The target is an AfaD family invasin from Pantoea, possibly just one domain of it: MNNTTAGARLRHFALTGLLLTVAGVAQASPVLQLTTTSGLQAGSVKDGTVLMRGRVSSDDPHGGFRLWCVAHAAGSSSARCVLTGQRHTGNTLRVRLSGEGWYPGPGPEGGMMTVNAERSVVFLIEADGDQDAAADTWAVALSAATTD

The starting binder is a nanobody: QVQLVESGGGLVQAGGSLRLACIASGRTSGIDMSAWFRQAPGKEREFVAAIVRSVGITYYGESVKGRFTISRDNAKNTVYLQMNRLKPEDTAVYFCAAVRYRPLDPDDPRDYAFWGQGTQVTVSS

In silico complex, binder last:
Amino acid sequence: MNNTTAGARLRHFALTGLLLTVAGVAQASPVLQLTTTSGLQAGSVKDGTVLMRGRVSSDDPHGGFRLWCVAHAAGSSSARCVLTGQRHTGNTLRVRLSGEGWYPGPGPEGGMMTVNAERSVVFLIEADGDQDAAADTWAVALSAATTD
Amino acid sequence: QVQLVESGGGLVQAGGSLRLACIASGRTSGIDMSAWFRQAPGKEREFVAAIVRSVGITYYGESVKGRFTISRDNAKNTVYLQMNRLKPEDTAVYFCAAVRYRPLDPDDPRDYAFWGQGTQVTVSS
Repeated sequence: MNNTTAGARLRHFALTGLLLTVAGVAQASPVLQLTTTSGLQAGSVKDGTVLMRGRVSSDDPHGGFRLWCVAHAAGSSSARCVLTGQRHTGNTLRVRLSGEGWYPGPGPEGGMMTVNAERSVVFLIEADGDQDAAADTWAVALSAATTD
Repeated sequence: QVQLVESGGGLVQAGGSLRLACIASGRTSGIDMSAWFRQAPGKEREFVAAIVRSVGITYYGESVKGRFTISRDNAKNTVYLQMNRLKPEDTAVYFCAAVRYRPLDPDDPRDYAFWGQGTQVTVSS
């Protein structure tokens, strides 16, 4: 399946005059919802520890979804994020996108893809390798697109 | 407790074709990612191709894209590598690899749990 990014579309137009013609076009981007795992502690973090759960949703017809980290290291998969601490920018935390039914995206942009065409699909954000996580505030920036 | 056995290697002239097969036996339930790697003498192991057996998504190394095709037959627990337009640079031992978890980077050999013994492919000029 070719990756097709959902584009911005005109969903509504004003009623003008006596004749109504409705050509509904779906919204441009899927919706992302993220929930942090409760009880996370700074310190030693094992590879694969679930840090967040996410949900990507779209009402547009689609064959699946593609997800990627907005900021990722050059030369690495965009399914991996290196997060910078909000309190101390020298702190880093490596995470990755994962989840049952998600696979690495083929091609140079990478990311994760699913061929699950349901309206809403869950995914995970996990620790990417054993590491020591500093006490800090962490934010992850993700983008998503529907695929055909 | 998974055994992978490669076959189909041999000597072939440049421009020719070979088809490798990798048959899995033992406790094969749950294997989802299968791959081919190759190693020429004095060189590091190079990623060739991978396939997600459940959904058929494929990945290729840049040096083989367009010439090699990975495929699977899940009923036979077999993964194939069709190698066309072979070049002397393709000479290597070809290894089959598999894992129950999908790796984030299908080209990272450290993510594969099971390995075959390898089959020699020699391409003469």

Both chains are numbered sequentially, without antibody numbering. The target site combines strand residues R80, R96, L97, M112 and M113 with loop residues S77, A79, W102 through P106, and V115. The nanobody's CDR2 gathers around target Y103 and the nearby prolines, while CDR3 touches the same loop and reaches across to target R80 and R96.

Every structure and outcome here is a prediction, with no binding experiment behind it. We compare each variant with the reference, the best design so far, and keep its mutations only if it does better. Mutations always refer to the binder.

## Variant 1

We begin with D32E/P103H/L104F, and the predicted effect is negative. In the reference, binder D32 only grazes target Y103 and binder P103 grazes target P104, whereas L104 rests against the target's R80 and R96. A rigid phenyl ring may fit those arginines less well than leucine does. But the variant cannot be placed confidently on the target, and any of the three mutations could be responsible.

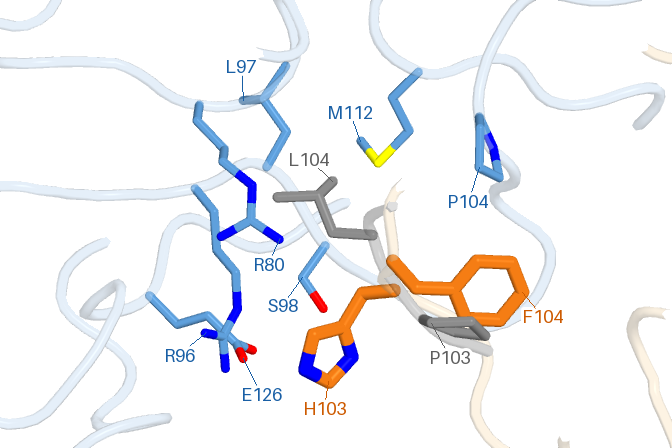
L104F and P103H near target R80, R96 and P104, with old side chains in gray, new ones in orange and target residues in blue. Throughout, dashed lines are the polar contacts of just the one model drawn; the description keeps to bonds found in a majority of the models.

## Variant 2

D105N is predicted to diminish binding sharply. Binder D105 forms a salt bridge with target R80. Asparagine has nearly the same size and shape but no charge, and with it the model finds no reliable pose. Since nothing else changes, we can infer that the negative charge matters here.

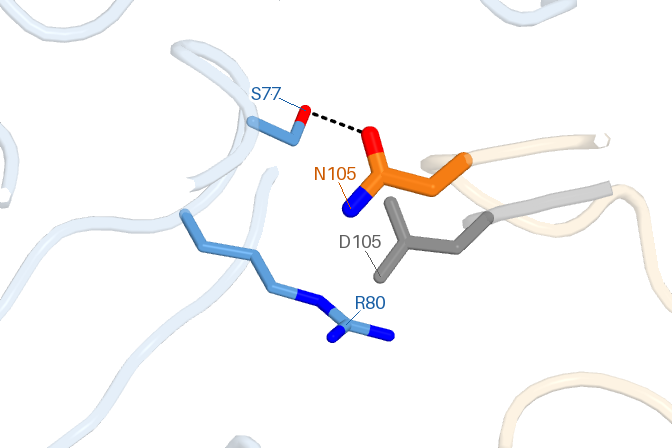
D105N beside target S77 and R80.

## Variant 3

By the model, S54F/P103A/D105K is far less likely to bind. Binder S54 loses the hydroxyl it uses to hydrogen-bond with target Y103, and lysine puts a positive charge where aspartate paired with target R80. No dependable complex emerges. Charge reversal is a natural suspect, though its effect is mixed with the other two.

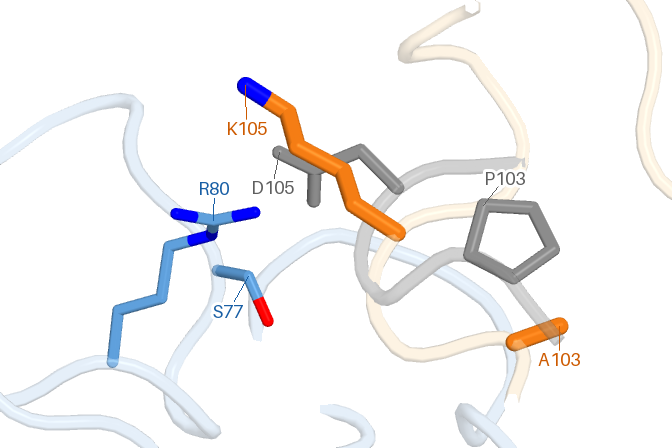
D105K and P103A, with target S77 and R80.

## Variant 4

I31L/D32L/L104T is predicted to impair binding severely. In CDR1, I31 has no steady contact and D32 very little. Binder L104 does lie against target R80 and R96, and the smaller, polar threonine would offer them less hydrocarbon surface. That may contribute, but the pose is too uncertain to tell.

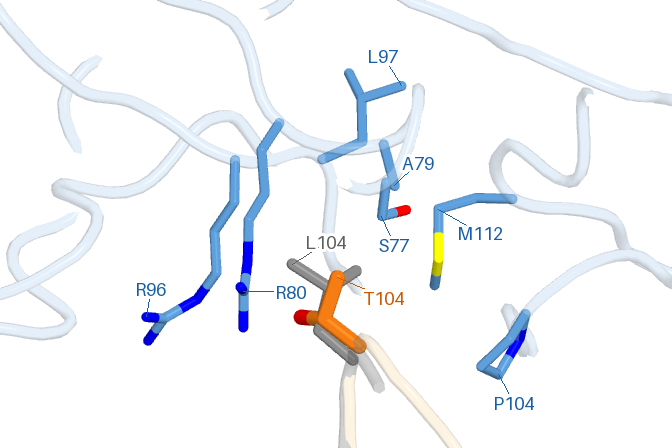
L104T among target A79, R80 and R96.

## Variant 5

For M33S/P103I/L104I, the predicted effect is strongly negative. Binder M33 has no lasting contact with the target, P103 only brushes it, and isoleucine keeps position 104 hydrophobic beside target R80 and R96. Yet the binder no longer settles into a convincing pose. The old contacts do not explain a loss this large.

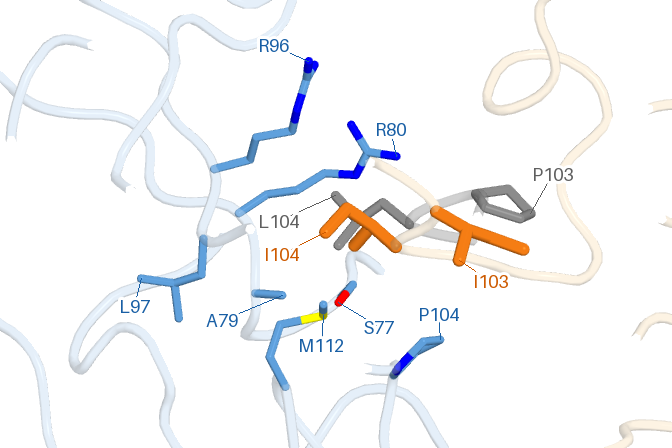
L104I and P103I near target R80, R96 and P104.

## Variant 6

Y59R/R102K/D105K is predicted to be very harmful. Binder Y59 hydrogen-bonds to the backbone of target P104 and packs against target P104 and P106. Binder R102 hydrogen-bonds to the backbone of target G99 and W102. Both are replaced, along with the acid that pairs with target R80, and no trustworthy pose results. Losing that acid could be enough by itself.

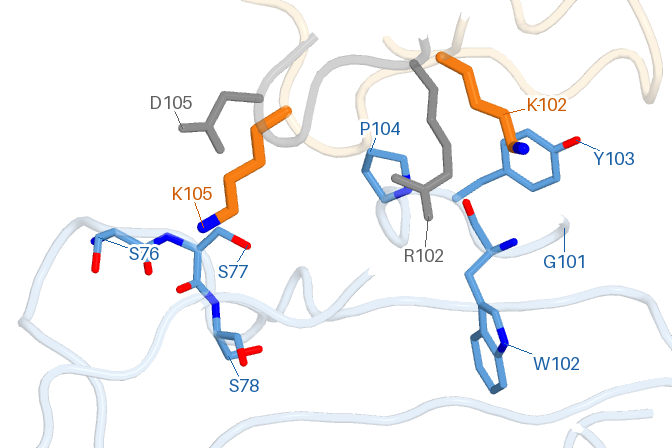
R102K and D105K, laid onto the reference pose, near target S77, W102 and Y103.

## Variant 7

R102F alone is predicted to impair binding. Besides its backbone hydrogen bonds, the binder's arginine lies against target Y103. Phenylalanine cannot make those bonds and replaces a flexible chain with a broad, stiff ring. With the pose uncertain, we can only infer that the ring fits too poorly to make up for what is lost.

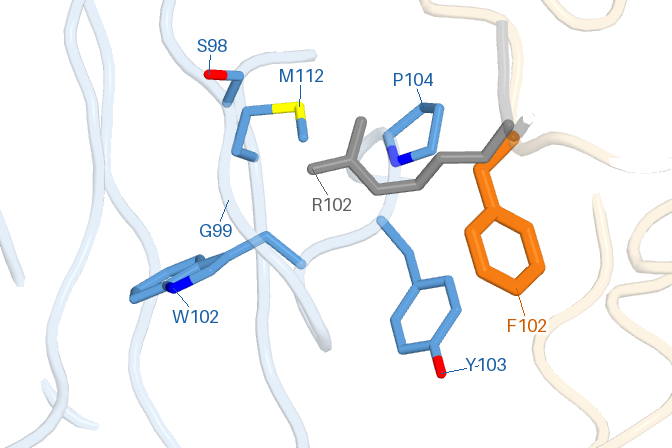
R102F beside target G99, W102 and Y103.

## Variant 8

With D32S/R102Y/P103V, binding becomes much less likely, by the model. Binder positions 32 and 103 have only glancing contacts to lose, while 102 again trades its arginine for a ring next to target Y103. The model cannot position this variant with confidence. The result agrees with a poor aromatic fit at 102, without isolating it.

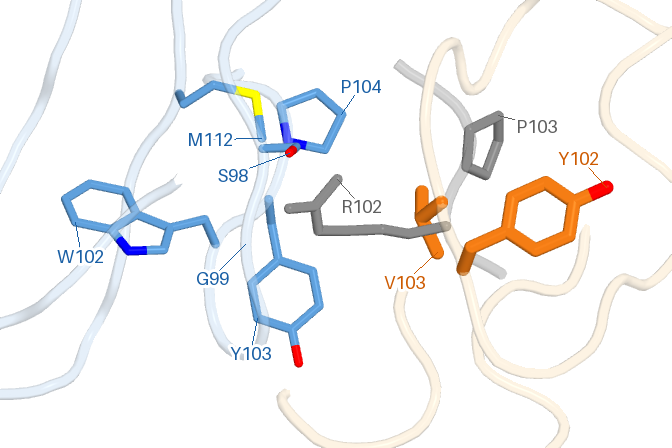
R102Y and P103V, overlaid on the reference pose, with target G99, W102 and Y103.

## Variant 9

The predicted effect of D105W is strongly negative. Tryptophan can in principle stack against an arginine, but here it removes the salt bridge to target R80 and yields no credible pose. Neither a small neutral amide nor a large ring appears able to stand in for the acid.

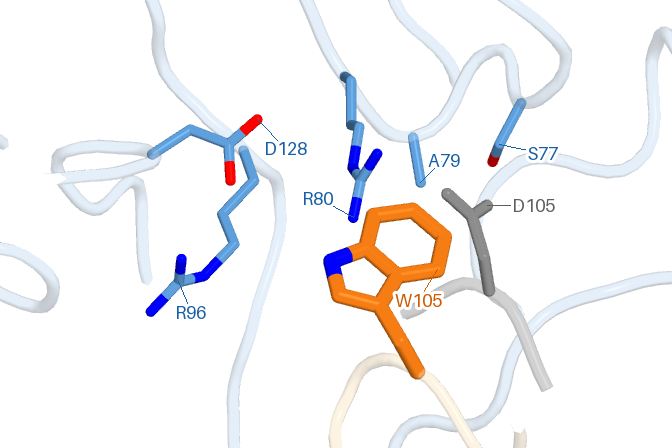
D105W near target S77, R80 and R96.

## Variant 10

D32E/I57V/P103A is predicted to diminish binding greatly. Binder I57 nestles against target Y103, P106 and M113, and valine, one carbon smaller, might leave that patch underfilled. The other two mutations affect marginal contacts, though removing a proline could also loosen CDR3. Without a reliable structure, we cannot separate these possibilities.

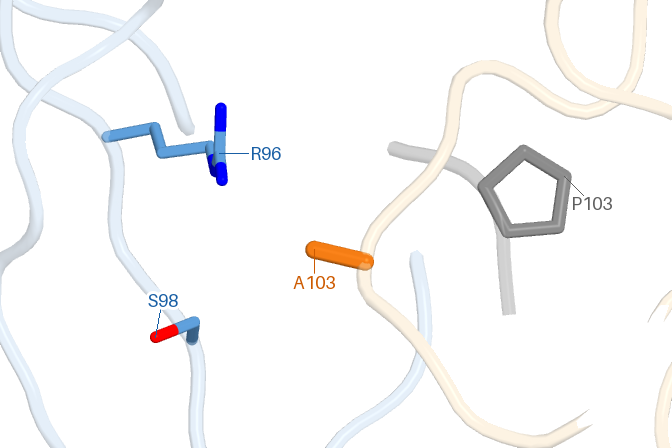
P103A, placed on the reference pose, with target R96 and S98.

## Variant 11

The model makes D32E/Y59F/P103S far less likely to bind. Phenylalanine keeps the ring that binder Y59 sets against target P104 and P106, but has no hydroxyl to offer the backbone of target P104. The lost hydrogen bond is a plausible cause, although the pose is unresolved and two other residues also change.

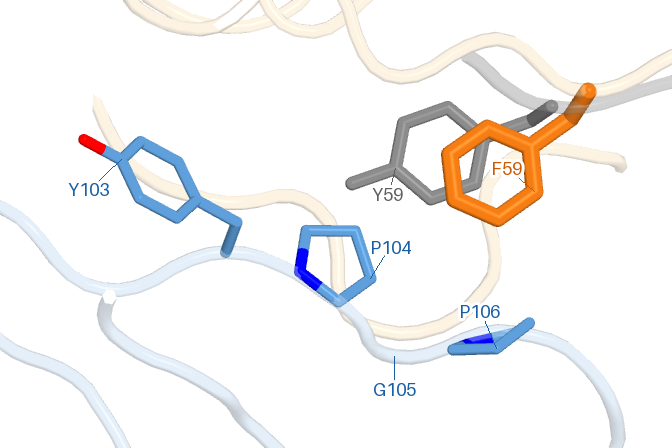
Y59F beside target Y103, P104, G105 and P106.

## Variant 12

I57F is predicted to improve binding. The binder's phenylalanine keeps isoleucine's contacts with target Y103, P106 and M113 and also reaches target V115. The larger ring seems to cover this nonpolar patch more fully, and the gain comes even though binder L104 slips off target R80. I57F is carried forward in the new reference.

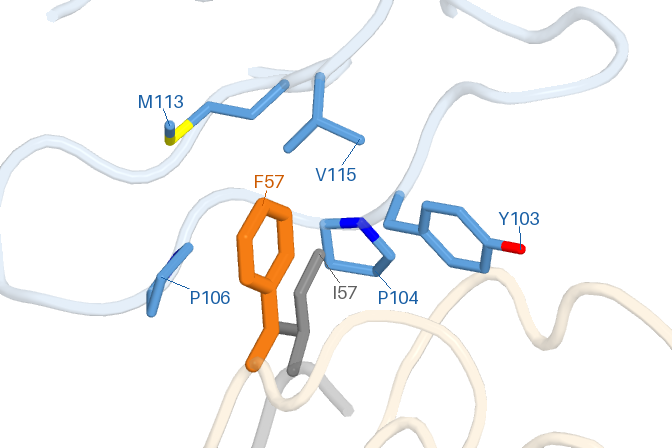
I57F among target Y103, P106, M113 and V115.

## Variant 13

S54K/P103I/L104V is predicted to boost binding. At binder 54, the hydrogen bond to target Y103 gives way to a light touch, so that bond appears dispensable. Binder P103, without steady contacts in this reference, becomes an isoleucine that skims target P104 and M112. Binder L104 only grazes target P104, but its valine replacement packs against target R80. Elsewhere, binder M33 comes to rest on target P104.

The added packing may outweigh the lost bond, though no single mutation can take the credit. All three join the reference.

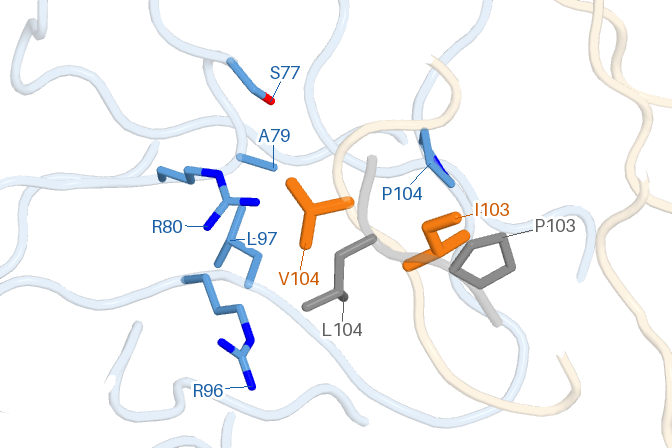
L104V and P103I near target R80, R96 and P104.

## Variant 14

T58V/Y59V/P106G is predicted to be highly harmful. Binder T58 scarcely meets the target, but Y59 and P106 both lean on target P104. Valine lacks the tyrosine's ring and hydrogen-bonding group, while glycine removes the proline's ring and frees the backbone. No firm pose is found, perhaps because target P104 loses support from both CDRs.

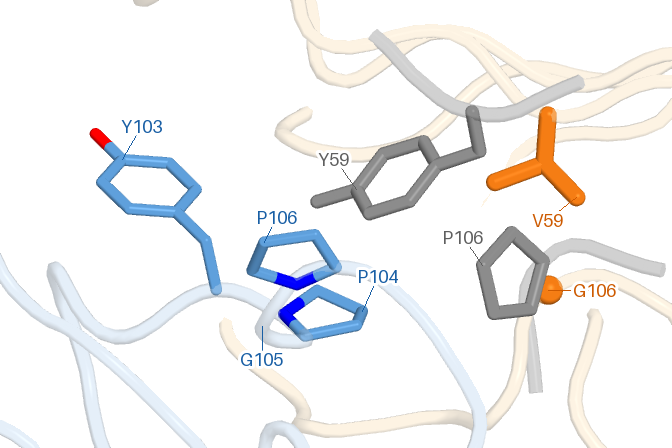
Y59V and P106G around target P104, G105 and P106.

## Variant 15

For Y59H/R102I/V104I, the predicted effect is positive. Binder H59 preserves the hydrogen bond to the backbone of target P104 and packs on target P104 and G105, instead of P104 and P106. Binder R102, which in this reference forms a salt bridge with target E126, becomes an isoleucine lying against target Y103 and P104. Isoleucine at binder 104 extends valine's contact with target R80 to A79 and R96. Binder V52 also gains contact with target P104.

Closer nonpolar packing plausibly compensates for the salt bridge, and all three mutations enter the reference together. Notice that isoleucines at 103 and 104 also appeared in variant 5, so their value seems to depend on the surrounding sequence.

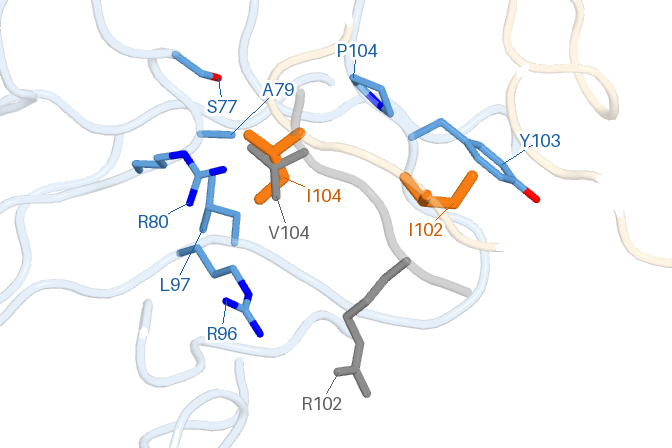
V104I and R102I with target A79, R80, R96, Y103 and P104.

## Variant 16

F57W/T58W/H59K is predicted to impair binding heavily. Binder F57 already covers target Y103, P106, M113 and V115, so tryptophan may be too large, especially with a second one at the barely engaged position 58. Lysine also replaces the histidine ring that packs and hydrogen-bonds at target P104. The pose is unreliable, and the cause stays open.

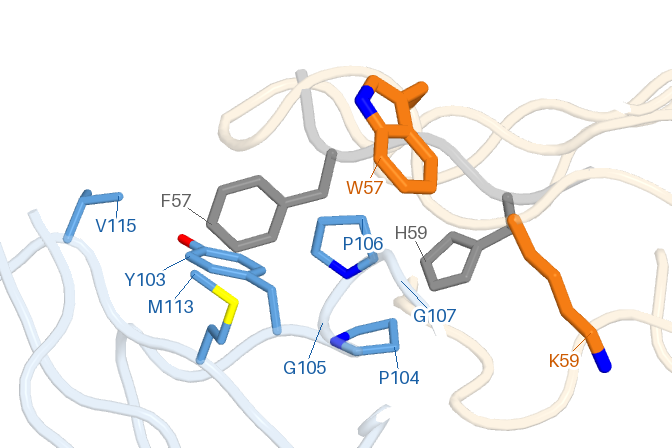
F57W and H59K, superimposed on the reference pose, near target Y103, P104, P106 and M113.

## Variant 17

D111E is predicted to diminish binding. Neither aspartate nor glutamate at this CDR3 position makes steady contact with the target, so the contacts offer no explanation. An indirect effect on the loop's shape is possible.

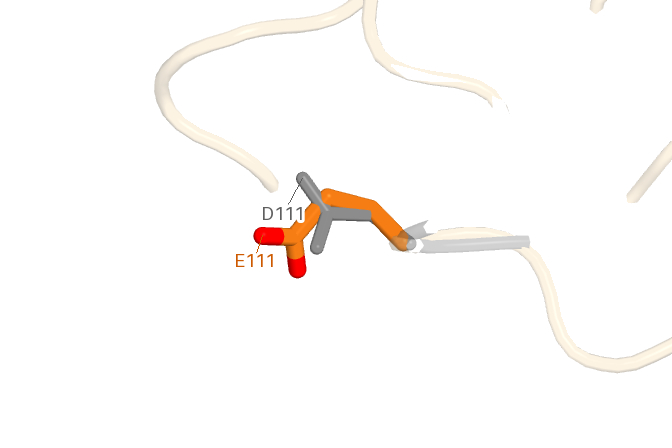
D111E, with no target residue close enough to be drawn.

## What the target wants

The best design overall is variant 15, which carries S54K/I57F/Y59H/R102I/P103I/L104I relative to the start. It has a confidently modelled interface and is predicted to be far more likely to bind than the starting nanobody.

Its sequence is: QVQLVESGGGLVQAGGSLRLACIASGRTSGIDMSAWFRQAPGKEREFVAAIVRKVGFTHYGESVKGRFTISRDNAKNTVYLQMNRLKPEDTAVYFCAAVRYIIIDPDDPRDYAFWGQGTQVTVSS

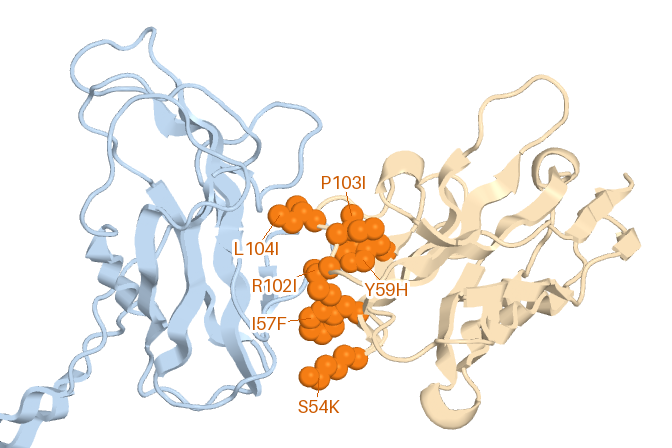
The whole final complex, with the target in pale blue, the binder in pale orange and side chains that differ from the start as orange spheres.

The predictions favor nonpolar packing around the target's Y103 to P106 loop, anchored by a salt bridge to target R80. The single mutations give the clearest advice: keep aspartate at binder 105 for that bridge, and use phenylalanine at binder 57 to span target Y103, P106, M113 and V115.

With less certainty, they favor a ring at binder 59 that can hydrogen-bond to the backbone of target P104, as histidine and tyrosine do. Isoleucine suits binder 102, against target Y103 and P104, and binder 104, against target A79, R80 and R96. The binder's unmutated V52 and V55 complete the packing on target Y103.

What the predictions discourage is losing the negative charge at binder 105, putting an aromatic ring at 102, or assuming that a position without contacts, such as 111, is free to change. Valine or tryptophan at binder 57 and phenylalanine or threonine at 104 also call for caution, though they appear only alongside other mutations.